Designing a minibinder against an Ancylostoma SCP-like protein

This site on an SCP-like protein from the hookworm Ancylostoma poses a problem of mixed chemistry. Aromatic and aliphatic side chains lie among acids and bases, many of them on loops. A binder has to cover the greasy parts while leaving nearby polar groups with either a partner or access to water.

Target sequence: MTDEMEKTAENMHNYYRRLIATGWAEDPKSIYAPRASKMNYVKFDCDNLAAPMKAAINKCQVPAEAPGQNVHVVGTWDISRQAALEEAITAWYEGLEKGGGLGEDNTYSAEVEANKMLKQYATLANDEVSAVGCAVKTCQAQGNTIVACKYDVQPFLDDPIYTVGKPCSECSKNTNNKQCEADSLKALCVA

Starting 63-residue minibinder: MKLSKEEVKKVIEILENPKSSKKDTEEEKKLLIKYREVFKSKGYKIEELFKIKTEEEWLKILM

Modelled complex:
């Protein structure tokens, strides 16, 4: 991963988490997903999160399904690593709409865990996540490109995916990110 | 499609005043849905939301 790609991963995760937190995520059951009260800003973590993902995909094997991890396989090797990364993060976010939606029930249920698209969305949308690390591997012999991201927190069955409420109204309840970002949307909790 | 001036003021209040962790009321949800649909119908991209800073800017976009 280049510095540009690390910035892309961080910025796109935060972009989508802002959309979720402000109620712009499209959901077939509720038109828009509910707003989030304490959605964390995420930072890129090379050593603890990206490095394990790099090791897992380095030989062009698709990692086994694991909690707190998202994997996306692009059906071509002839794509830039930057474009593959962008496609992956977009696909995981779109898992809400394309997976059939959650409506106002924002619970990480067994049904959500069994639905690949909703599970991928829930992993990205988990408000307790504050760090992400990603790796991308072009796999010419296999004809694909693998993107994998690891998160510092995993969802648990029957827990909320994120706490529903007015943006930043509960940042003080987070472990570290107790303040609201200063930007005009004021969507994410920061240190 | 557009919001009235009163509806724009209410949207700004909902968006800028996080008062508690409580969920939006049914009336607030309906108004927020309308605001988002109006915003999209006027051809604005969601990224432009991050640049809106004043009531005058909100009125210009949503009315």
């Amino acid at each position: 991963m280049t510095d540009e790609m690390e910035k892309t991963a961080e910025n796109m995760h935060n972009y989508y988490r802002r959309l979720i937190a402000t109620g712009w995520a499209e959901d077939p059951k509720s038109i828009y997903a509910p707003r989030a009260s304490k959605m964390n800003y995420v930072k890129f973590d090379c050593d603890n999160l990206a490095a394990p993902m790099k090791a897992a995909i380095n030989k062009c094997q698709v990692p086994a399904e694991a909690p707190g991890q998202n994997v996306h396989v692009v059906g071509t090797w002839d794509i830039s690593r930057q474009a593959a990364l962008e496609e992956a993060i977009t696909a995981w976010y779109e898992g809400l709409e394309k997976g059939g939606g959650l409506g106002e029930d924002n619970t990480y249920s067994a049904e959500v865990e069994a639905n690949k698209m909703l599970k991928q969305y829930a992993t990205l949308a988990n408000d307790e996540v504050s760090a992400v690390g990603c790796a991308v591997k072009t796999c010419q012999a296999q004809g694909n490109t693998i993107v994998a991201c690891k998160y510092d927190v995993q969802p648990f069955l029957d827990d909320p995916i994120y706490t529903v409420g007015k943006p930043c109204s509960e940042c003080s309840k987070n472990t570290n990110n107790k303040q609201c970002e200063a930007d005009s949307l004021k969507a994410l909790c920061v240190a | 499609m557009k919001l009235s001036k009163e509806e724009v003021k209410k949207v700004i209040e909902i968006l800028e005043n996080p008062k508690s962790s409580k969920k939006d009321t049914e009336e607030e949800k309906k108004l927020l849905i309308k605001y988002r649909e109006v915003f999209k119908s006027k051809g604005y991209k969601i990224e432009e939301l991050f640049k809106i800073k004043t009531e005058e800017e909100w009125l210009k976009i949503l009315m």

The structures and binding effects described here all come from a predictive model, and none is measured. Each mutant is built on the best design so far and compared with it. Edits always refer to the binder.

1. I14V+K40M. I14 grazes the target's R35, while K40 lies against target W24, forms a salt bridge with E26 and hydrogen bonds to Y32. Predicted binding is reduced. V14 gains a backbone hydrogen bond to target R35, but M40 keeps only the W24 contact. Losing lysine's polar partners is a likely cost, though the two edits cannot be separated.

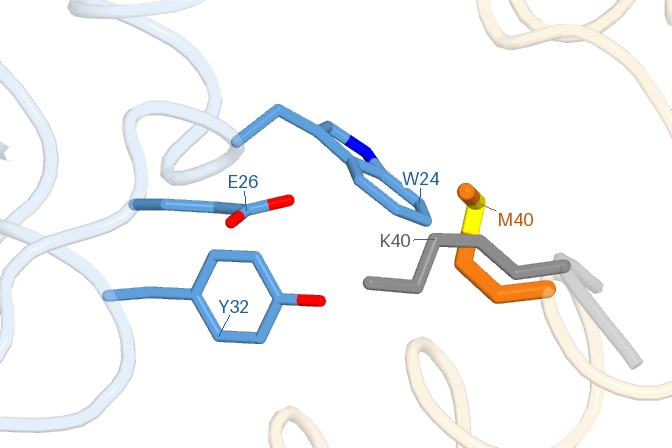
K40M beside W24, E26 and Y32, with the old side chain in gray, the new one in orange and target residues in blue. The close-ups each come from a single predicted structure, whose polar contacts are dashed; some don't hold up in repeat predictions, and the text doesn't count them.

2. I52V. This loop isoleucine only brushes the target's S184. Predicted binding is essentially unchanged, and the starting design stays. V52 has no lasting target contact, and binder F50 loses its backbone hydrogen bond to S184, which suggests some tolerance at this edge.

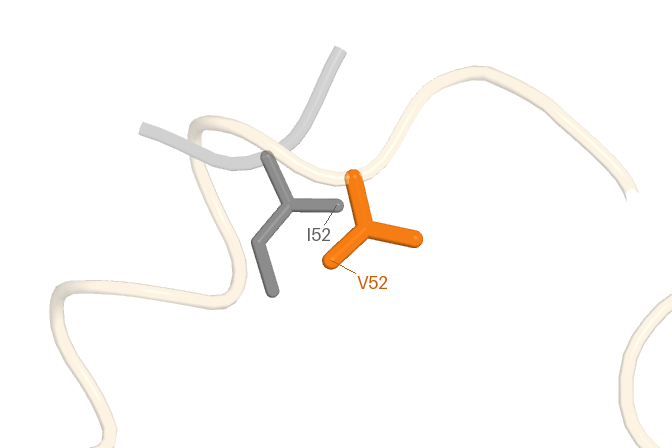
I52V, with no target residue near enough to draw.

3. I46K. In the third helix, I46 rests on the target's L19 and W24. The mutant is a better predicted binder and becomes the best design so far. K46 keeps both contacts and adds a salt bridge to target E26, while binder F50 now reaches L19. Lysine probably suits this spot because its hydrocarbon stem covers the greasy patch as its charged tip meets the acid.

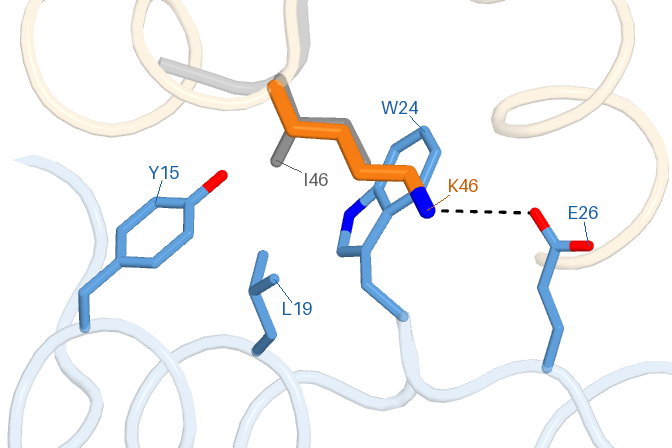
I46K with target Y15, L19, W24 and E26.

4. P18N+E47A. P18 skims the target's P167 and S169, and E47 lies against target Y15. Together the edits are predicted to boost binding, and both are carried forward. A47 still touches Y15 and hydrogen bonds to it through the backbone. N18 makes only light contacts, but nearby binder residues S20 and D24 now engage target K166. The binder's loop may be better seated, although neither edit can take the credit alone.

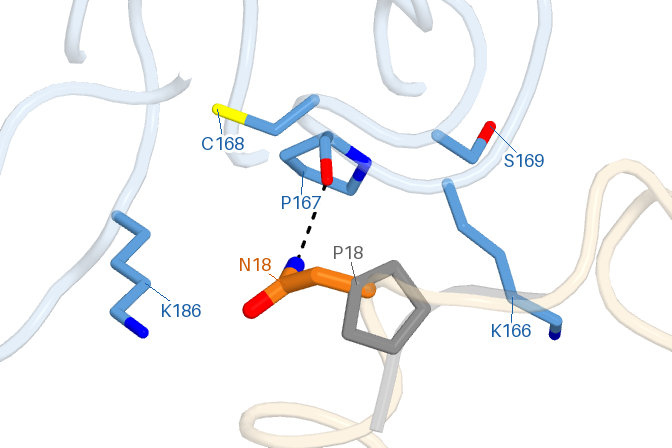
P18N near target K166, P167, C168, S169 and K186.

5. E37I+F50Q. E37 touches and hydrogen bonds to the target's Y32, and F50 spreads across target Y15, R18, L19 and L185. Predicted binding is sharply reduced. I37 leaves the interface, and binder I33 and K40 also lose Y32. Q50 keeps L185 and gains a backbone hydrogen bond to target S184, but covers much less than the ring did. Either loss could be responsible.

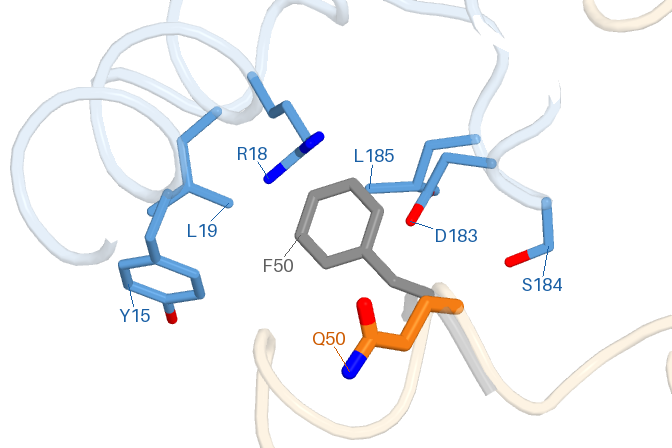
F50Q among target Y15, R18, L19, S184 and L185.

6. K22R+L32I. K22 barely reaches the target's K166, while L32 leans on target R35. This pair is expected to reduce affinity greatly. R22 puts its positive charge close to K166, I32 all but lets go of R35, and binder S20 and K23 lose their hold on the target's loop. Charge repulsion and a poorer fit of the branched isoleucine are both plausible causes.

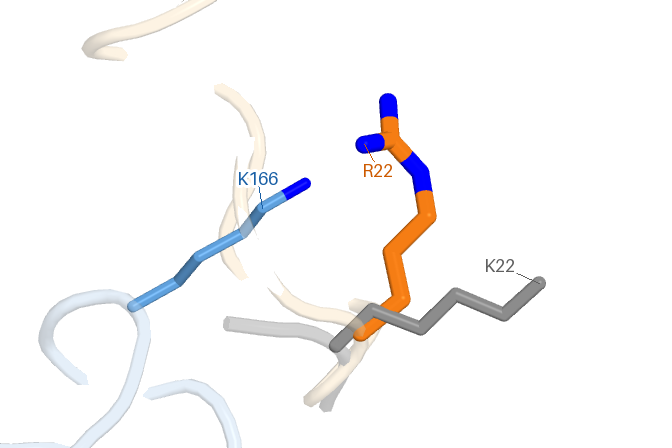
K22R next to target K166.

7. E28D. In the second helix, E28 forms a salt bridge with the target's K166. The mutant is a poorer predicted binder. D28 makes no stable contact, and binder S20 and D24 lose K166 too. Aspartate has the same charge but is one methylene shorter, so reach appears to matter here.

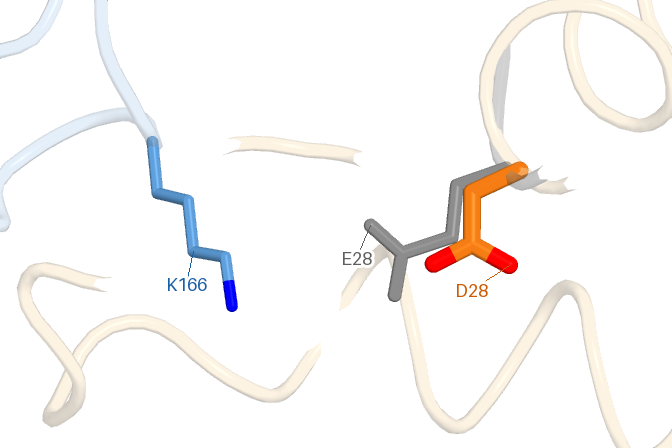
E28D and target K166.

8. K22Q+R36Y. K22 sits at the fringe of the target's K166. R36 hydrogen bonds to the backbone of target T22 and G23 and lies against G23, W24 and Y32, near the like charge of R35. Predicted binding falls steeply. Q22 remains peripheral and Y36 preserves arginine's hydrogen bonds and packing, although binder Y35 loses its hydrogen bond to target W24. The contacts do little to explain so large a drop.

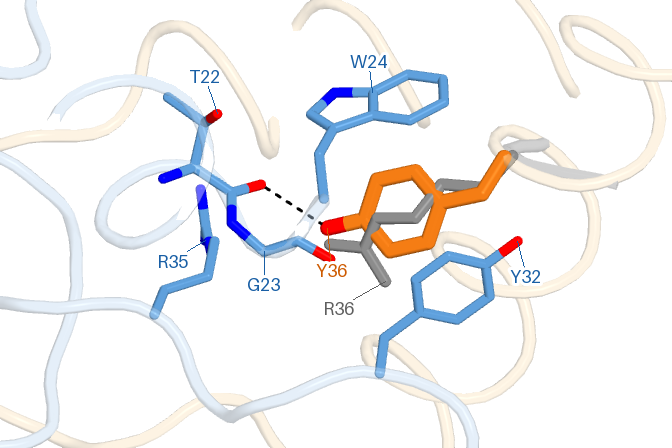
R36Y with target T22, G23, W24, Y32 and R35.

9. E37F+L49I. E37 is a hydrogen-bond partner of the target's Y32, and L49 sits against target W24. The result is a much poorer predicted binder. I49 still meets W24, but F37 finds no steady partner, and binder I33 and K40 again lose Y32. Both hydrophobic replacements at position 37 show this pattern, hinting that glutamate organizes the contacts around the tyrosine, though each comes with a second edit.

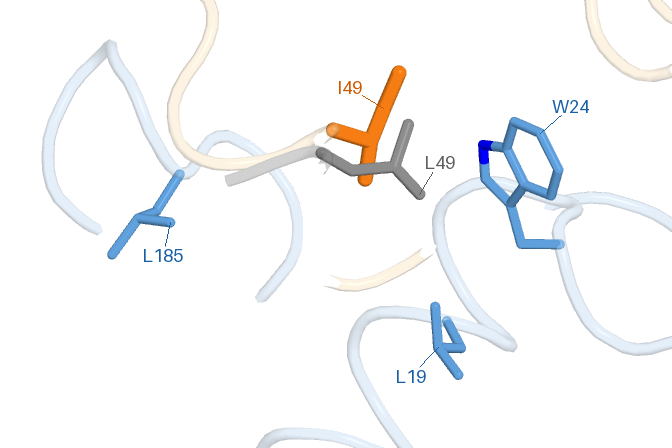
L49I beside target L19, W24 and L185.

10. K2S+E48D. Neither K2 nor E48 is in regular contact with the target. Predicted binding is improved, and both edits join the best design so far. The new side chains also stay off the target, while binder L15 and N18 settle against target L185 and K186, respectively. Any benefit is presumably indirect, and the contacts do not reveal how it arises.

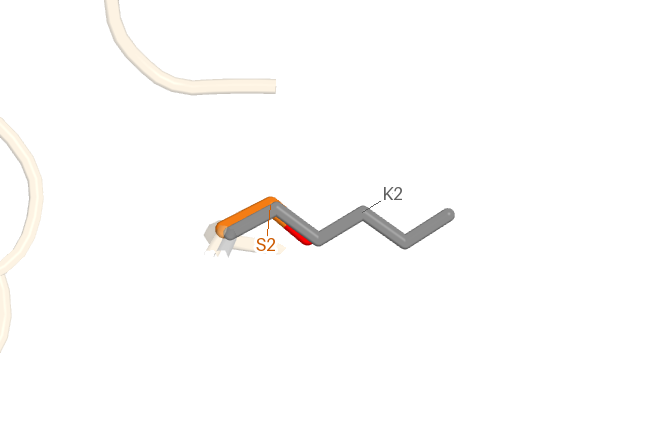
K2S, with no target residue within drawing range.

11. K23V+D24E. K23 rests on the target's V164, and D24 forms salt bridges with target R35 and K166. The edits are predicted to diminish binding severely. V23 loses V164, E24 keeps only R35, and binder N17 and N18 lose contacts along the same target loop. The binder's loop seems sensitive to side-chain length, whether the fault lies with the shorter valine, the longer acid or both.

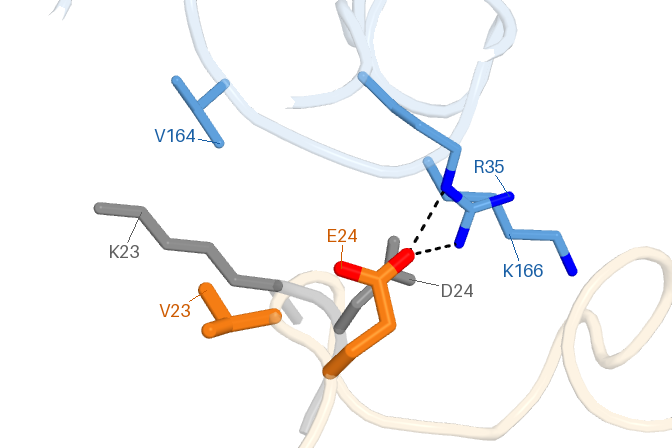
K23V and D24E near target R35, V164 and K166.

12. A47M. A47 tucks against the target's Y15 and makes a backbone hydrogen bond to it. This edit is expected to reduce affinity. M47 hardly touches the tyrosine, and binder K46 loses a hydrogen bond to the backbone of target W24. A small side chain probably lets the third helix approach more closely.

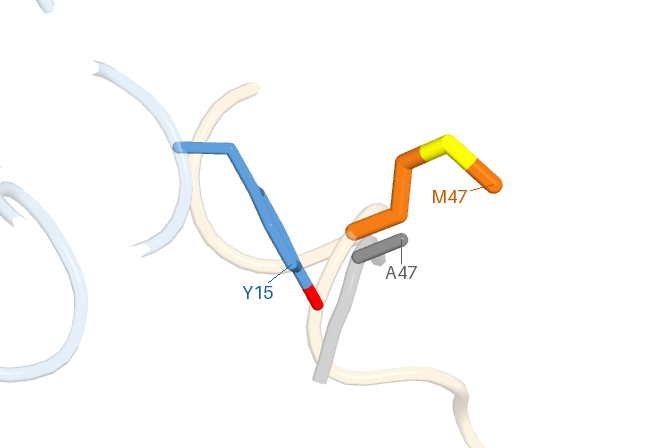
A47M next to target Y15.

13. R36K+K53L. R36 hydrogen bonds to the target's backbone at T22 and G23 while touching G23, W24 and Y32, and K53 grazes target S184. Predicted binding is far weaker. K36 loses the bond to T22, L53 has no lasting contact, and the salt bridge from binder E28 to target K166 disappears. Lysine may be unable to span the backbone as arginine does, but tyrosine kept those bonds in another much poorer predicted binder, so they are unlikely to be the whole story.

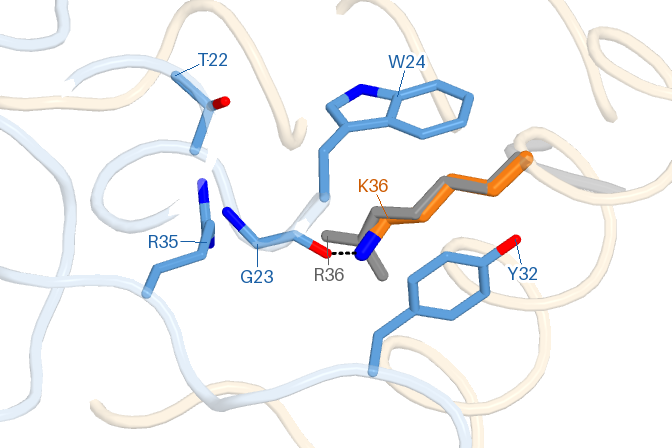
R36K with target T22, G23, W24, Y32 and R35.

14. F39V. The ring of F39 lies against the target's W24. This single edit makes a far poorer predicted binder. V39 still touches W24, yet binder L15, N17 and N18 lose contacts elsewhere. The large ring may both cover the tryptophan and support the binder's shape in a way that valine cannot.

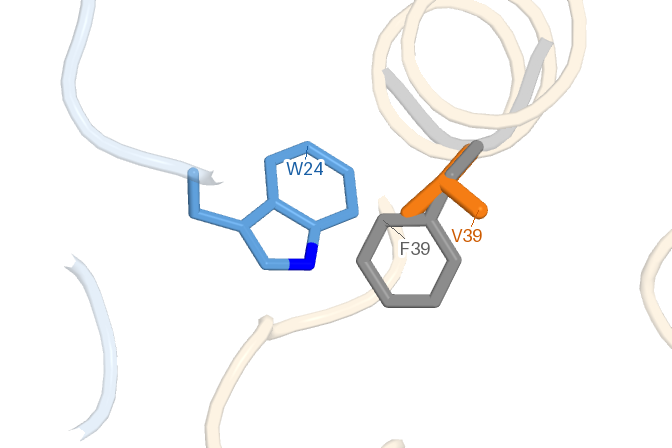
F39V beside target W24.

15. L49Y+F50L. L49 contacts the target's W24, and F50 covers target R18, L19 and L185. Predicted binding is drastically reduced. The model cannot place this mutant on the target with confidence, so its contacts are unknown. Moving the aromatic bulk along by one position may spoil the fit to this patch.

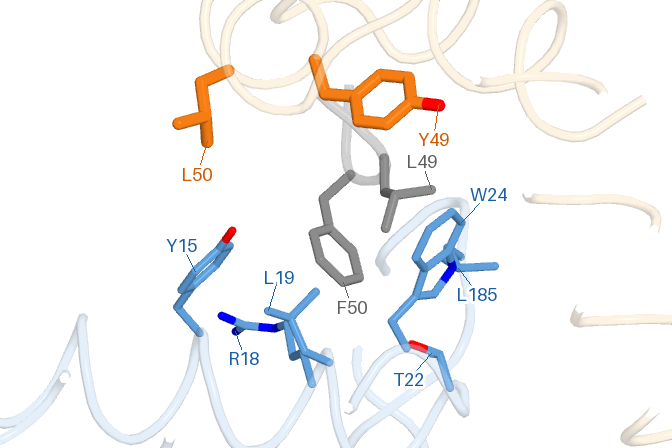
L49Y and F50L laid onto the earlier design's pose, with target Y15, R18, L19, W24 and L185.

16. F39M+K46L. F39 and K46 both touch the target's W24, and K46 also contacts target L19, hydrogen bonds to the W24 backbone and pairs with E26. The combination is expected to reduce affinity considerably. M39 stays on W24, while L46 shifts toward target Y15, R18 and L185 and loses the polar links. This fits the earlier advantage of lysine over isoleucine, though removing the ring at position 39 may contribute too.

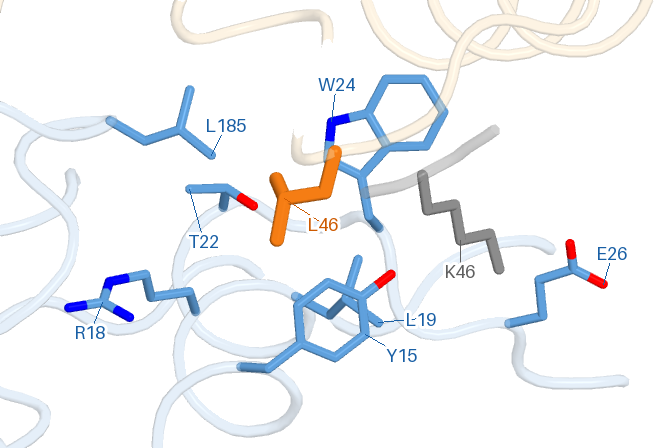
K46L among target Y15, R18, L19, W24, E26 and L185.

17. L32F. L32 sits against the target's R35. The edit is predicted to diminish binding strongly. F32 keeps that contact, but binder N17 and D24 lose target K166, and N18 loses target K186. The bulkier ring probably pushes the neighboring binder loop out of position.

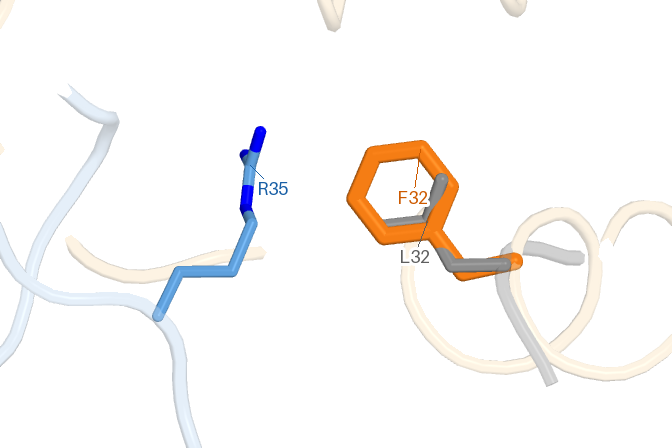
L32F next to target R35.

The best design overall is mutant 10, which carries K2S+P18N+I46K+E47A+E48D. It is a far better predicted binder than the starting design, and its interface is modelled with confidence.

Final sequence: MSLSKEEVKKVIEILENNKSSKKDTEEEKKLLIKYREVFKSKGYKKADLFKIKTEEEWLKILM

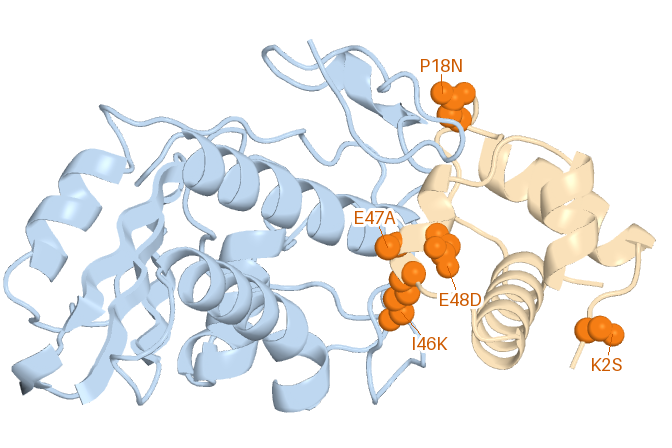
The final complex, with the target in pale blue, the binder in pale orange and side chains that differ from the start as orange spheres.

The predictions favor a binder that surrounds the target's W24, here with Y35, R36, F39, K40, K46 and L49. Single edits support an aromatic ring at binder position 39, a lysine at 46 that reaches target E26, and a small residue at 47 against target Y15. They also favor leucine over phenylalanine at 32, beside target R35, and a glutamate at 28 long enough to reach target K166.

Paired edits give less certain support for keeping binder R36 along the target's backbone, E37 and K40 on target Y32, F50 over target L19 and L185, and K23 and D24 at the target's V164 and K166. The model generally disfavors trading polar partners for plain hydrophobic side chains, shrinking the interface rings or adding bulk at 32 or 47. Even swaps between similar residues deserve caution, because reach and shape appear to matter as much as chemical class.